Side-chain replacements in a minibinder against a bacterial acyl-CoA dehydrogenase

A single tyrosine was the only aromatic residue in the site examined here, a mostly helical surface of a bacterial acyl-CoA dehydrogenase. All structures and binding effects described below were inferred by computation, and none was observed experimentally.

Target sequence: MTTFNYSRPGIAPQALGIAAGALEAAVKYAKERVQFGKTLSSFQGMRWMLAEMALSVEAARGLVYRVACLIDDDPNSTDIPKFASMAKWIASDTAMKVTTDAVQIFGGYGYIREYPVERMMRDAKITQIYKGTNQVQRIIVANQLLK

Starting binder sequence: MDERKQYKLGVIAAEAAMEGLNAKSEEQDRKRLELMAKTQEYMDMDLSDEEYDAAYDELERALKELRQ

Here is the predicted structure of the unmutated complex.
């Protein structure tokens, strides 16, 4: 199958953007919020959680960007449907995880109303469902891998 | 507009969002948000191939400027 799997707008980069925004909000909050005379970013548990969020975002970015590079280099590549499904899958799961973690950080340590992380979490959920659920993406990837 | 082109515009928006972690001034942050908004405007339009090429070059240049 050489046909690119078209979606409008691109769900994978959209989900990546949601995840990046939630991570930015969480990082900014952790650098500004003080508890026990220290910023939240100085506590080891917070540092580990933020690092894991950042790791997930960068991993998703890699697959999202790989699809863009394939489009530039070989728009008829038979690899595009597989990597597009992988990118949509990982970016939407990452967006959900990172926004959920951000809500937990704000809810556990601060005033959640000043940050739109709850809306970001709802938007992240939509990316998991829109243009084929992540269950469908698993099927597409398995079919390409095991054919 | 070609859906592959839509995907590439989406990537610019995502890269601009990623730059929020590196923003060093209110001016940089304002330019970033303007870039994201402009990119969304182009994504909602039915651009011809020539219009897309011009828009993409404009947006890519703006993204490079965010990095100083």
């Amino acid at each position: 199958m050489t046909t690119f799997n078209y979606s409008r707008p691109g769900i994978a980069p959209q989900a990546l953007g949601i995840a990046a925004g939630a991570l930015e909000a969480a990082v900014k909050y952790a650098k500004e919020r003080v508890q026990f005379g220290k910023t939240l970013s100085s506590f080891q548990g917070m540092r580990w959680m933020l690092a894991e969020m950042a790791l997930s975002v960068e991993a998703a970015r890699g697959l999202v960007y790989r699809v863009a590079c394939l489009i530039d280099d070989d728009p008829n590549s038979t690899d595009i449907p597989k990597f597009a499904s992988m990118a949509k899958w990982i970016a939407s799961d990452t967006a959900m995880k990172v926004t959920t973690d951000a809500v937990q950080i704000f809810g556990g340590y601060g005033y959640i109303r000043e940050y739109p992380v709850e809306r970001m979490m709802r938007d992240a959920k939509i990316t998991q469902i829109y243009k084929g659920t992540n269950q469908v993406q698993r099927i597409i990837v398995a079919n390409q891998l095991l054919k | 507009m070609d859906e592959r082109k839509q995907y590439k515009l989406g990537v610019i928006a995502a890269e601009a969002a990623m730059e929020g972690l590196n923003a060093k001034s209110e001016e940089q942050d304002r330019k970033r948000l303007e870039l994201m908004a402009k990119t969304q405007e182009y994504m909602d339009m039915d651009l011809s191939d020539e219009e897309y090429d011009a828009a993409y070059d404009e947006l890519e240049r703006a993204l490079k400027e965010l990095r100083q």

The 68-residue starting binder could not be placed reliably on the target. Each candidate introduced replacements into the baseline, the best binder up to that point, and was compared with it.

The first candidate, E3D+Y7F, shortened an acid and removed a hydroxyl in the binder's first helix, where neither residue had established contacts. Carrying it, the binder formed a predicted interaction that roughly matched the baseline's. Its position remained uncertain, and the starting sequence was kept.

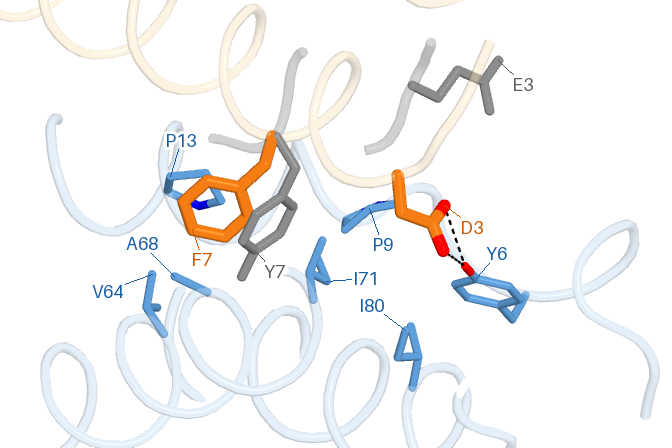
E3D+Y7F near target Pro9, Val64 and Ile71, with old side chains gray, new ones orange and target residues blue. Only one of the repeated predictions is pictured each time, with dashes for its possible hydrogen bonds; only those that persist from model to model count as bonds in the text.

Y7W+M18F enlarged two residues of that helix, both without defined contacts. In silico, affinity improved, and this became the baseline. Binder Trp7 settled among target Ala12, Pro13, Val64, Val67, Ala68, Ile71, Ala84 and Ala87, hydrogen-bonding to the Val64 backbone. Binder Phe18 lay against target Leu16, Ala20, Val57 and Arg61. The rings probably anchored the helix together, with tryptophan supplying a breadth and a ring NH that phenylalanine had lacked at position 7.

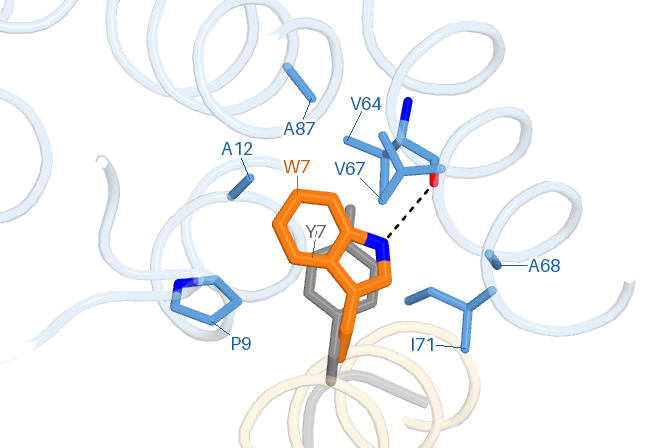
Y7W among target Ala12, Val64, Val67, Ala68 and Ile71.

A17P+F18H altered binder Ala17, which grazed target Gly17, Ala20 and Glu24, and the newly installed Phe18. The predicted effect on binding was strongly detrimental, and no reliable arrangement remained. Proline may have distorted the helix, while histidine was probably too polar for a largely hydrophobic patch.

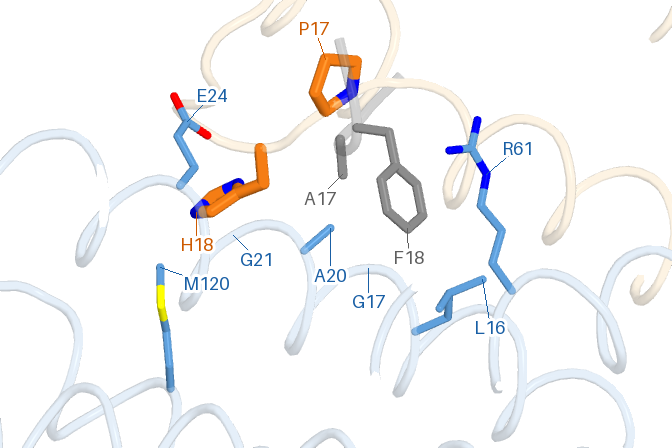
A17P+F18H overlaid on the baseline's pose, near target Leu16, Ala20 and Arg61.

E3T+V11I replaced binder Glu3, which rested on target Pro9, and Val11, which rested on target Tyr65. After these replacements, the binder likely bound far more loosely, and its placement became uncertain. Threonine's shorter reach or isoleucine's extra bulk could have been responsible.

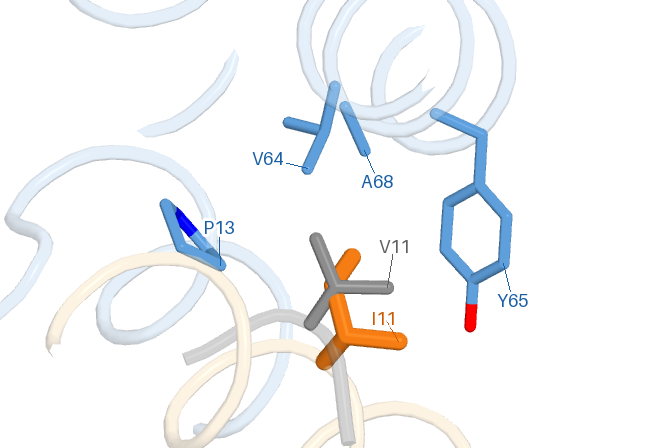
V11I beside target Pro13, Val64 and Tyr65.

A14S+F18M changed two binder residues that both touched target Leu16. Carrying it, the binder formed a much weaker predicted interaction, without a settled orientation. A hydroxyl beside leucine and a flexible chain in place of a ring may each have loosened the packing.

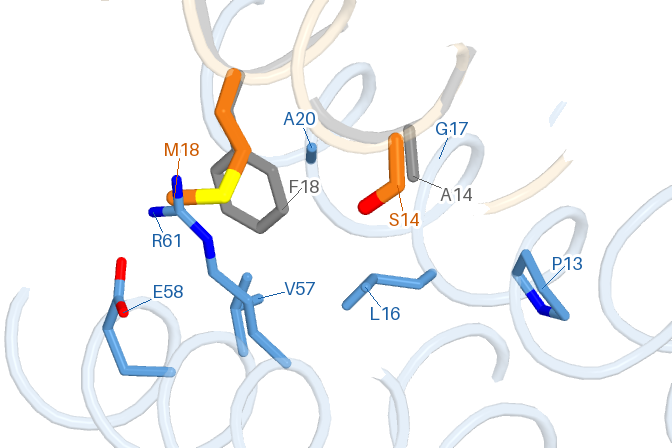
A14S+F18M superimposed on the baseline's pose, near target Leu16, Val57 and Arg61.

In R4G+L21I, binder Arg4 had touched target Ile71 and Pro75 and hydrogen-bonded to the latter's backbone, while Leu21 had met target Leu23 and Glu24. In silico, affinity declined sharply, and the complex was no longer well defined. Glycine removed the arginine side chain and, like beta-branched isoleucine, may have weakened the helix.

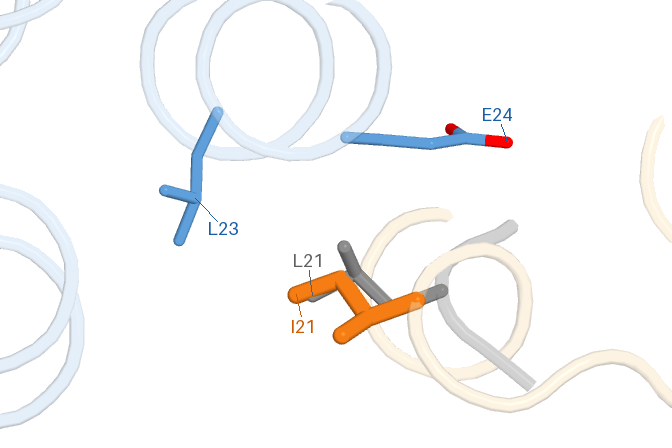
L21I beside target Leu23 and Glu24.

Q6G+Q40E replaced a glutamine in each of the binder's first two helices, neither in steady contact with the target. The predicted effect was favorable, and both replacements entered the baseline. Binder Gly6 brushed target Pro9 and Gly10, and Glu40 reached target Thr2 and Arg8. Binder Met1 gained target Pro9, Met43 gained target Arg8, and Glu3 hydrogen-bonded to the target's Gly10 backbone, although binder Lys8 lost target Ala68. Closer approach to this loop and an acid near its arginine were both plausible causes.

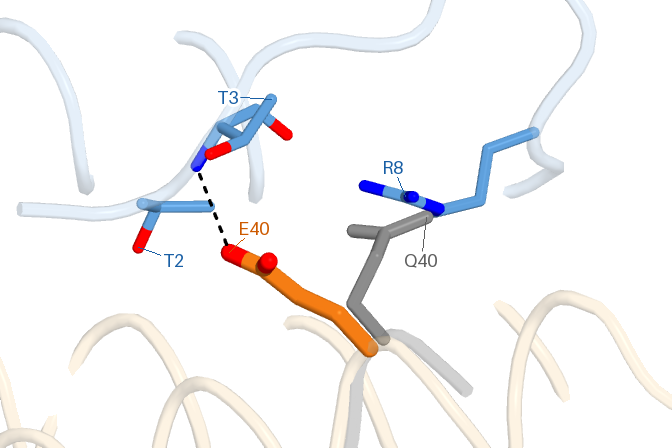
Q40E near target Thr2, Thr3 and Arg8.

E3I+D29W removed the Glu3 that now held target Pro9 and Gly10, and binder Asp29, which sat near the similarly charged target Glu24. After these replacements, the binder likely bound far more loosely and could not be placed reliably. Any relief of repulsion was apparently outweighed, perhaps because isoleucine's side chain could not hydrogen-bond or tryptophan was too bulky.

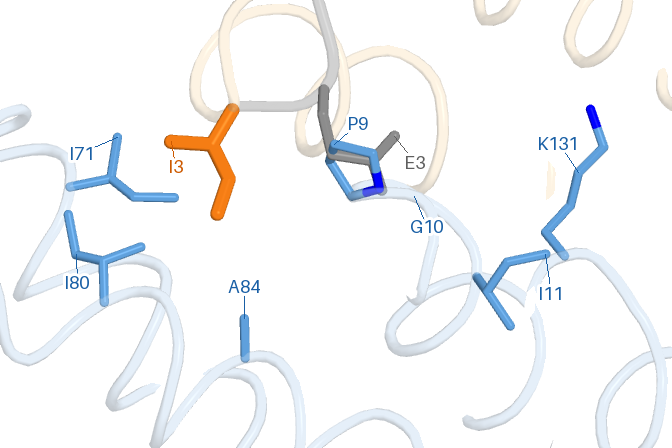
E3I near target Pro9, Gly10 and Lys131.

A17P+D29E revisited binder Ala17, lightly touching target Gly17, Ala20 and Glu24, and Asp29, near Glu24. Carrying it, the binder formed a much weaker predicted interaction. Binder Pro17 met target Ala20 and Gly21, Glu29 made no lasting contact, and Met43 gained target Gln14. These contacts did not explain the loss, though helix strain from proline might.

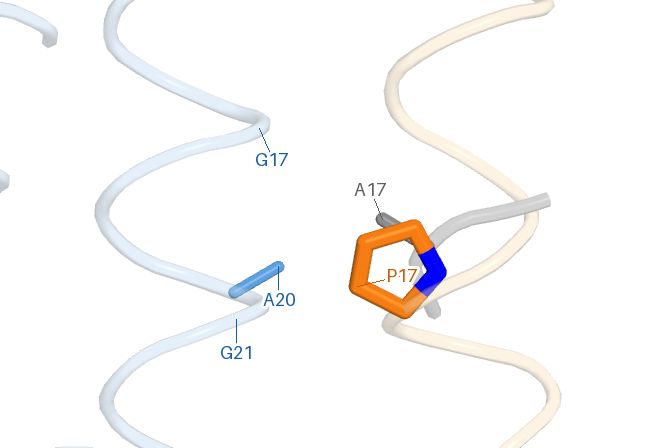
A17P against target Gly17, Ala20 and Gly21.

D2R+A17L reversed the charge of binder Asp2, a loop residue that skimmed target Pro9, and enlarged the lightly engaged Ala17. In silico, affinity declined steeply, leaving no dependable model of the complex. Leucine may have crowded the target helix, although the charge reversal could also have contributed.

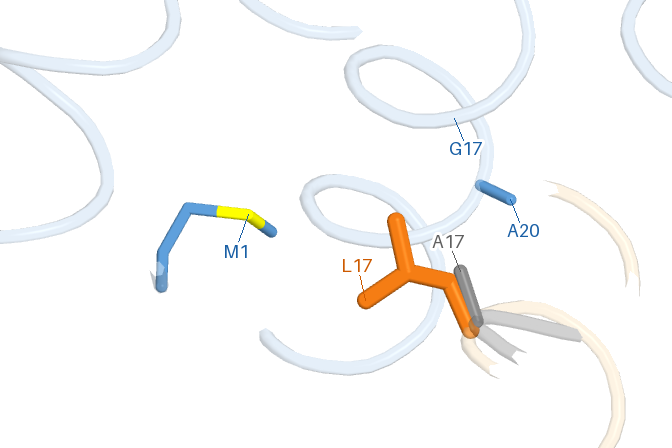
A17L near target Met1, Gly17 and Ala20.

E3N+F18V shortened binder Glu3, at target Pro9 and Gly10, and Phe18, on the patch around target Leu16. The predicted effect was strongly detrimental, and the binder's position became indeterminate. Both new side chains may have fallen short of the former partners.

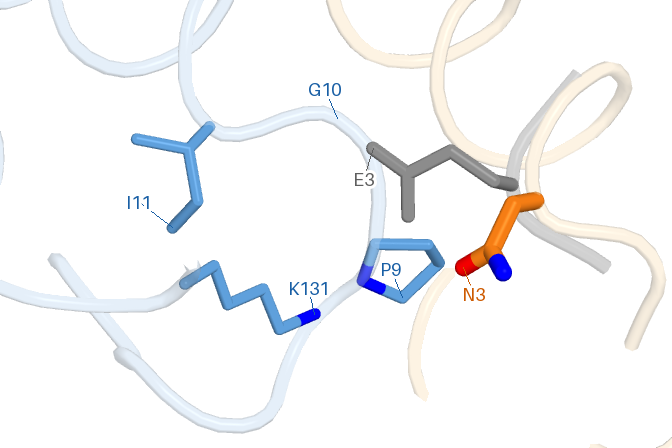
E3N laid onto the baseline's pose, near target Pro9, Gly10 and Lys131.

D2S+R32F changed binder Asp2, marginally touching target Pro9, and Arg32, which formed a salt bridge with target Glu24 but lay near target Lys28. After these replacements, the binder likely bound much more loosely, with no clear placement. Losing the bridge was a possible cause, as was losing the aspartate again.

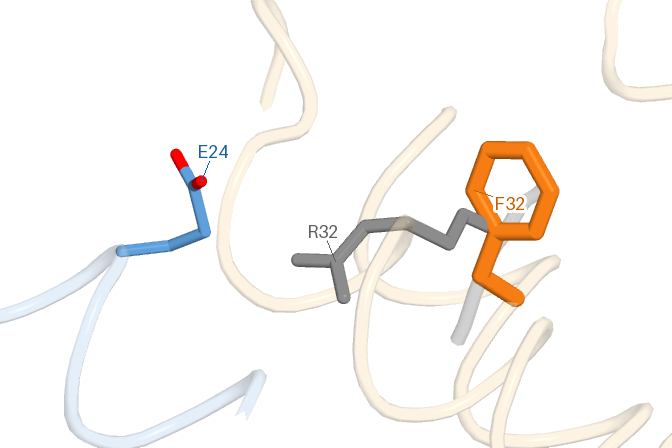
R32F beside target Glu24.

V11L+L21M lengthened binder Val11, against target Pro13 and Tyr65, and unbranched Leu21, against target Leu23, Glu24 and Val27. Carrying it, the binder formed a far weaker predicted interaction of uncertain geometry. Together with the earlier isoleucine, this suggested limited room at position 11, though neither was tested alone.

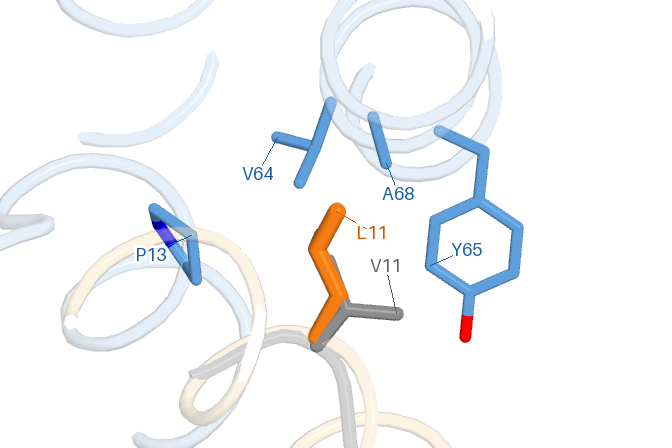
V11L overlaid on the baseline's pose, near target Pro13, Val64 and Tyr65.

F18M+E40Q removed the binder's ring from target Leu16, Ala20, Val57 and Arg61, and its acid from target Thr2 and Arg8. In silico, affinity declined greatly. Binder Met18 retained only Arg61 and Gln40 had no stable partner, although Met43 picked up target Gln14. Weakening two separate patches probably accounted for the loss.

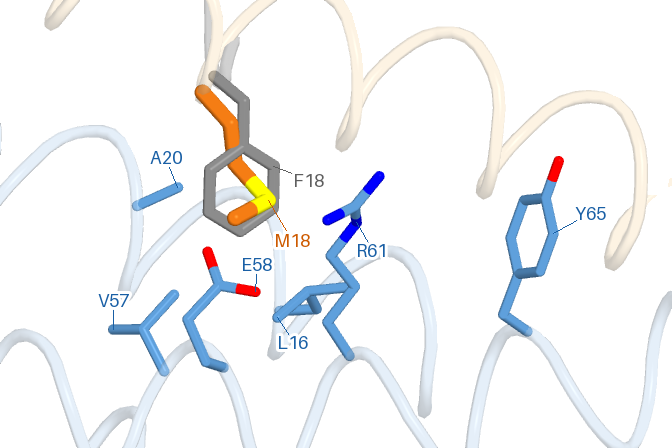
F18M near target Leu16, Ala20, Val57 and Arg61.

F18I+L21F took the ring from that same Leu16 patch and introduced one at binder Leu21, which touched target Leu23, Glu24 and Val27. The predicted effect was detrimental. Binder Phe21 kept the leucine's partners, but Ile18 reached only target Arg61, pointing to position 18 as the likelier cause.

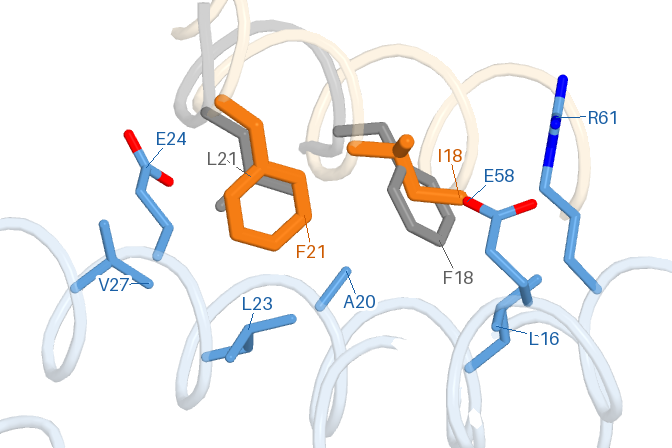
F18I+L21F near target Leu16, Leu23, Glu24 and Arg61.

A13Y+L21F enlarged binder Ala13, which had no steady contact, and Leu21, at target Leu23, Glu24 and Val27. After these replacements, the binder likely bound much tighter, and both were retained. Binder Tyr13 covered target Gln14 and Gly17, while Phe21 kept Leu23 and Glu24. Binder Ala17 settled onto target Gly17, Glu40 hydrogen-bonded to target Gln14, and Met43 reached target Gly10. Binder Asp29 no longer lay close to target Glu24, but Val11 lost target Pro13 and Glu15 lost a salt bridge to target Arg61. The tyrosine may have filled open space above the glycine, though its share could not be separated from that of Phe21.

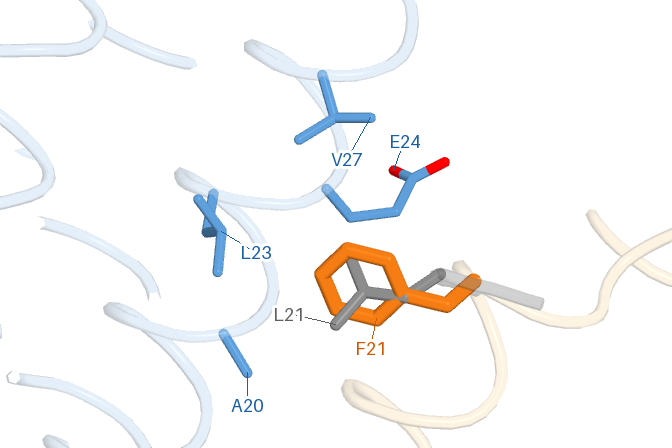
L21F near target Ala20, Leu23, Glu24 and Val27.

This binder, combining Q6G+Y7W+A13Y+M18F+L21F+Q40E, was the best overall, with a confidently modelled interface and far stronger predicted binding than the start.

Final binder sequence: MDERKGWKLGVIYAEAAFEGFNAKSEEQDRKRLELMAKTEEYMDMDLSDEEYDAAYDELERALKELRQ

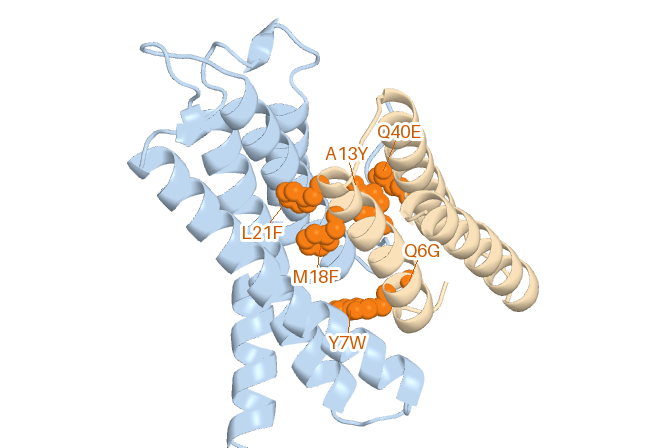
The final complex, with the target pale blue, the binder pale orange and side chains differing from the start as orange spheres.

The predictions favored aromatic residues along the binder's first helix: tryptophan at 7 in the hydrophobic pocket around target Val64, phenylalanine at 18 over target Leu16 and Val57, and, as a pair, tyrosine at 13 and phenylalanine at 21. Between them, they favored compact residues, namely Gly6, Val11, Ala14 and Ala17. Complementary charges bordered this core, with binder Glu3 pairing with target Lys131, Lys8 with target Asp72, and Glu40 and Asp44 with target Arg8, while binder Arg4 hydrogen-bonded to target Pro75 and Asn76.

Because replacements always came in pairs, the cautions remained tentative. The predictions disfavored smaller or non-aromatic residues at binder position 18, extra bulk at 11, proline or leucine at 17, and loss of the charged side chains at 2, 3, 4, 32 and 40.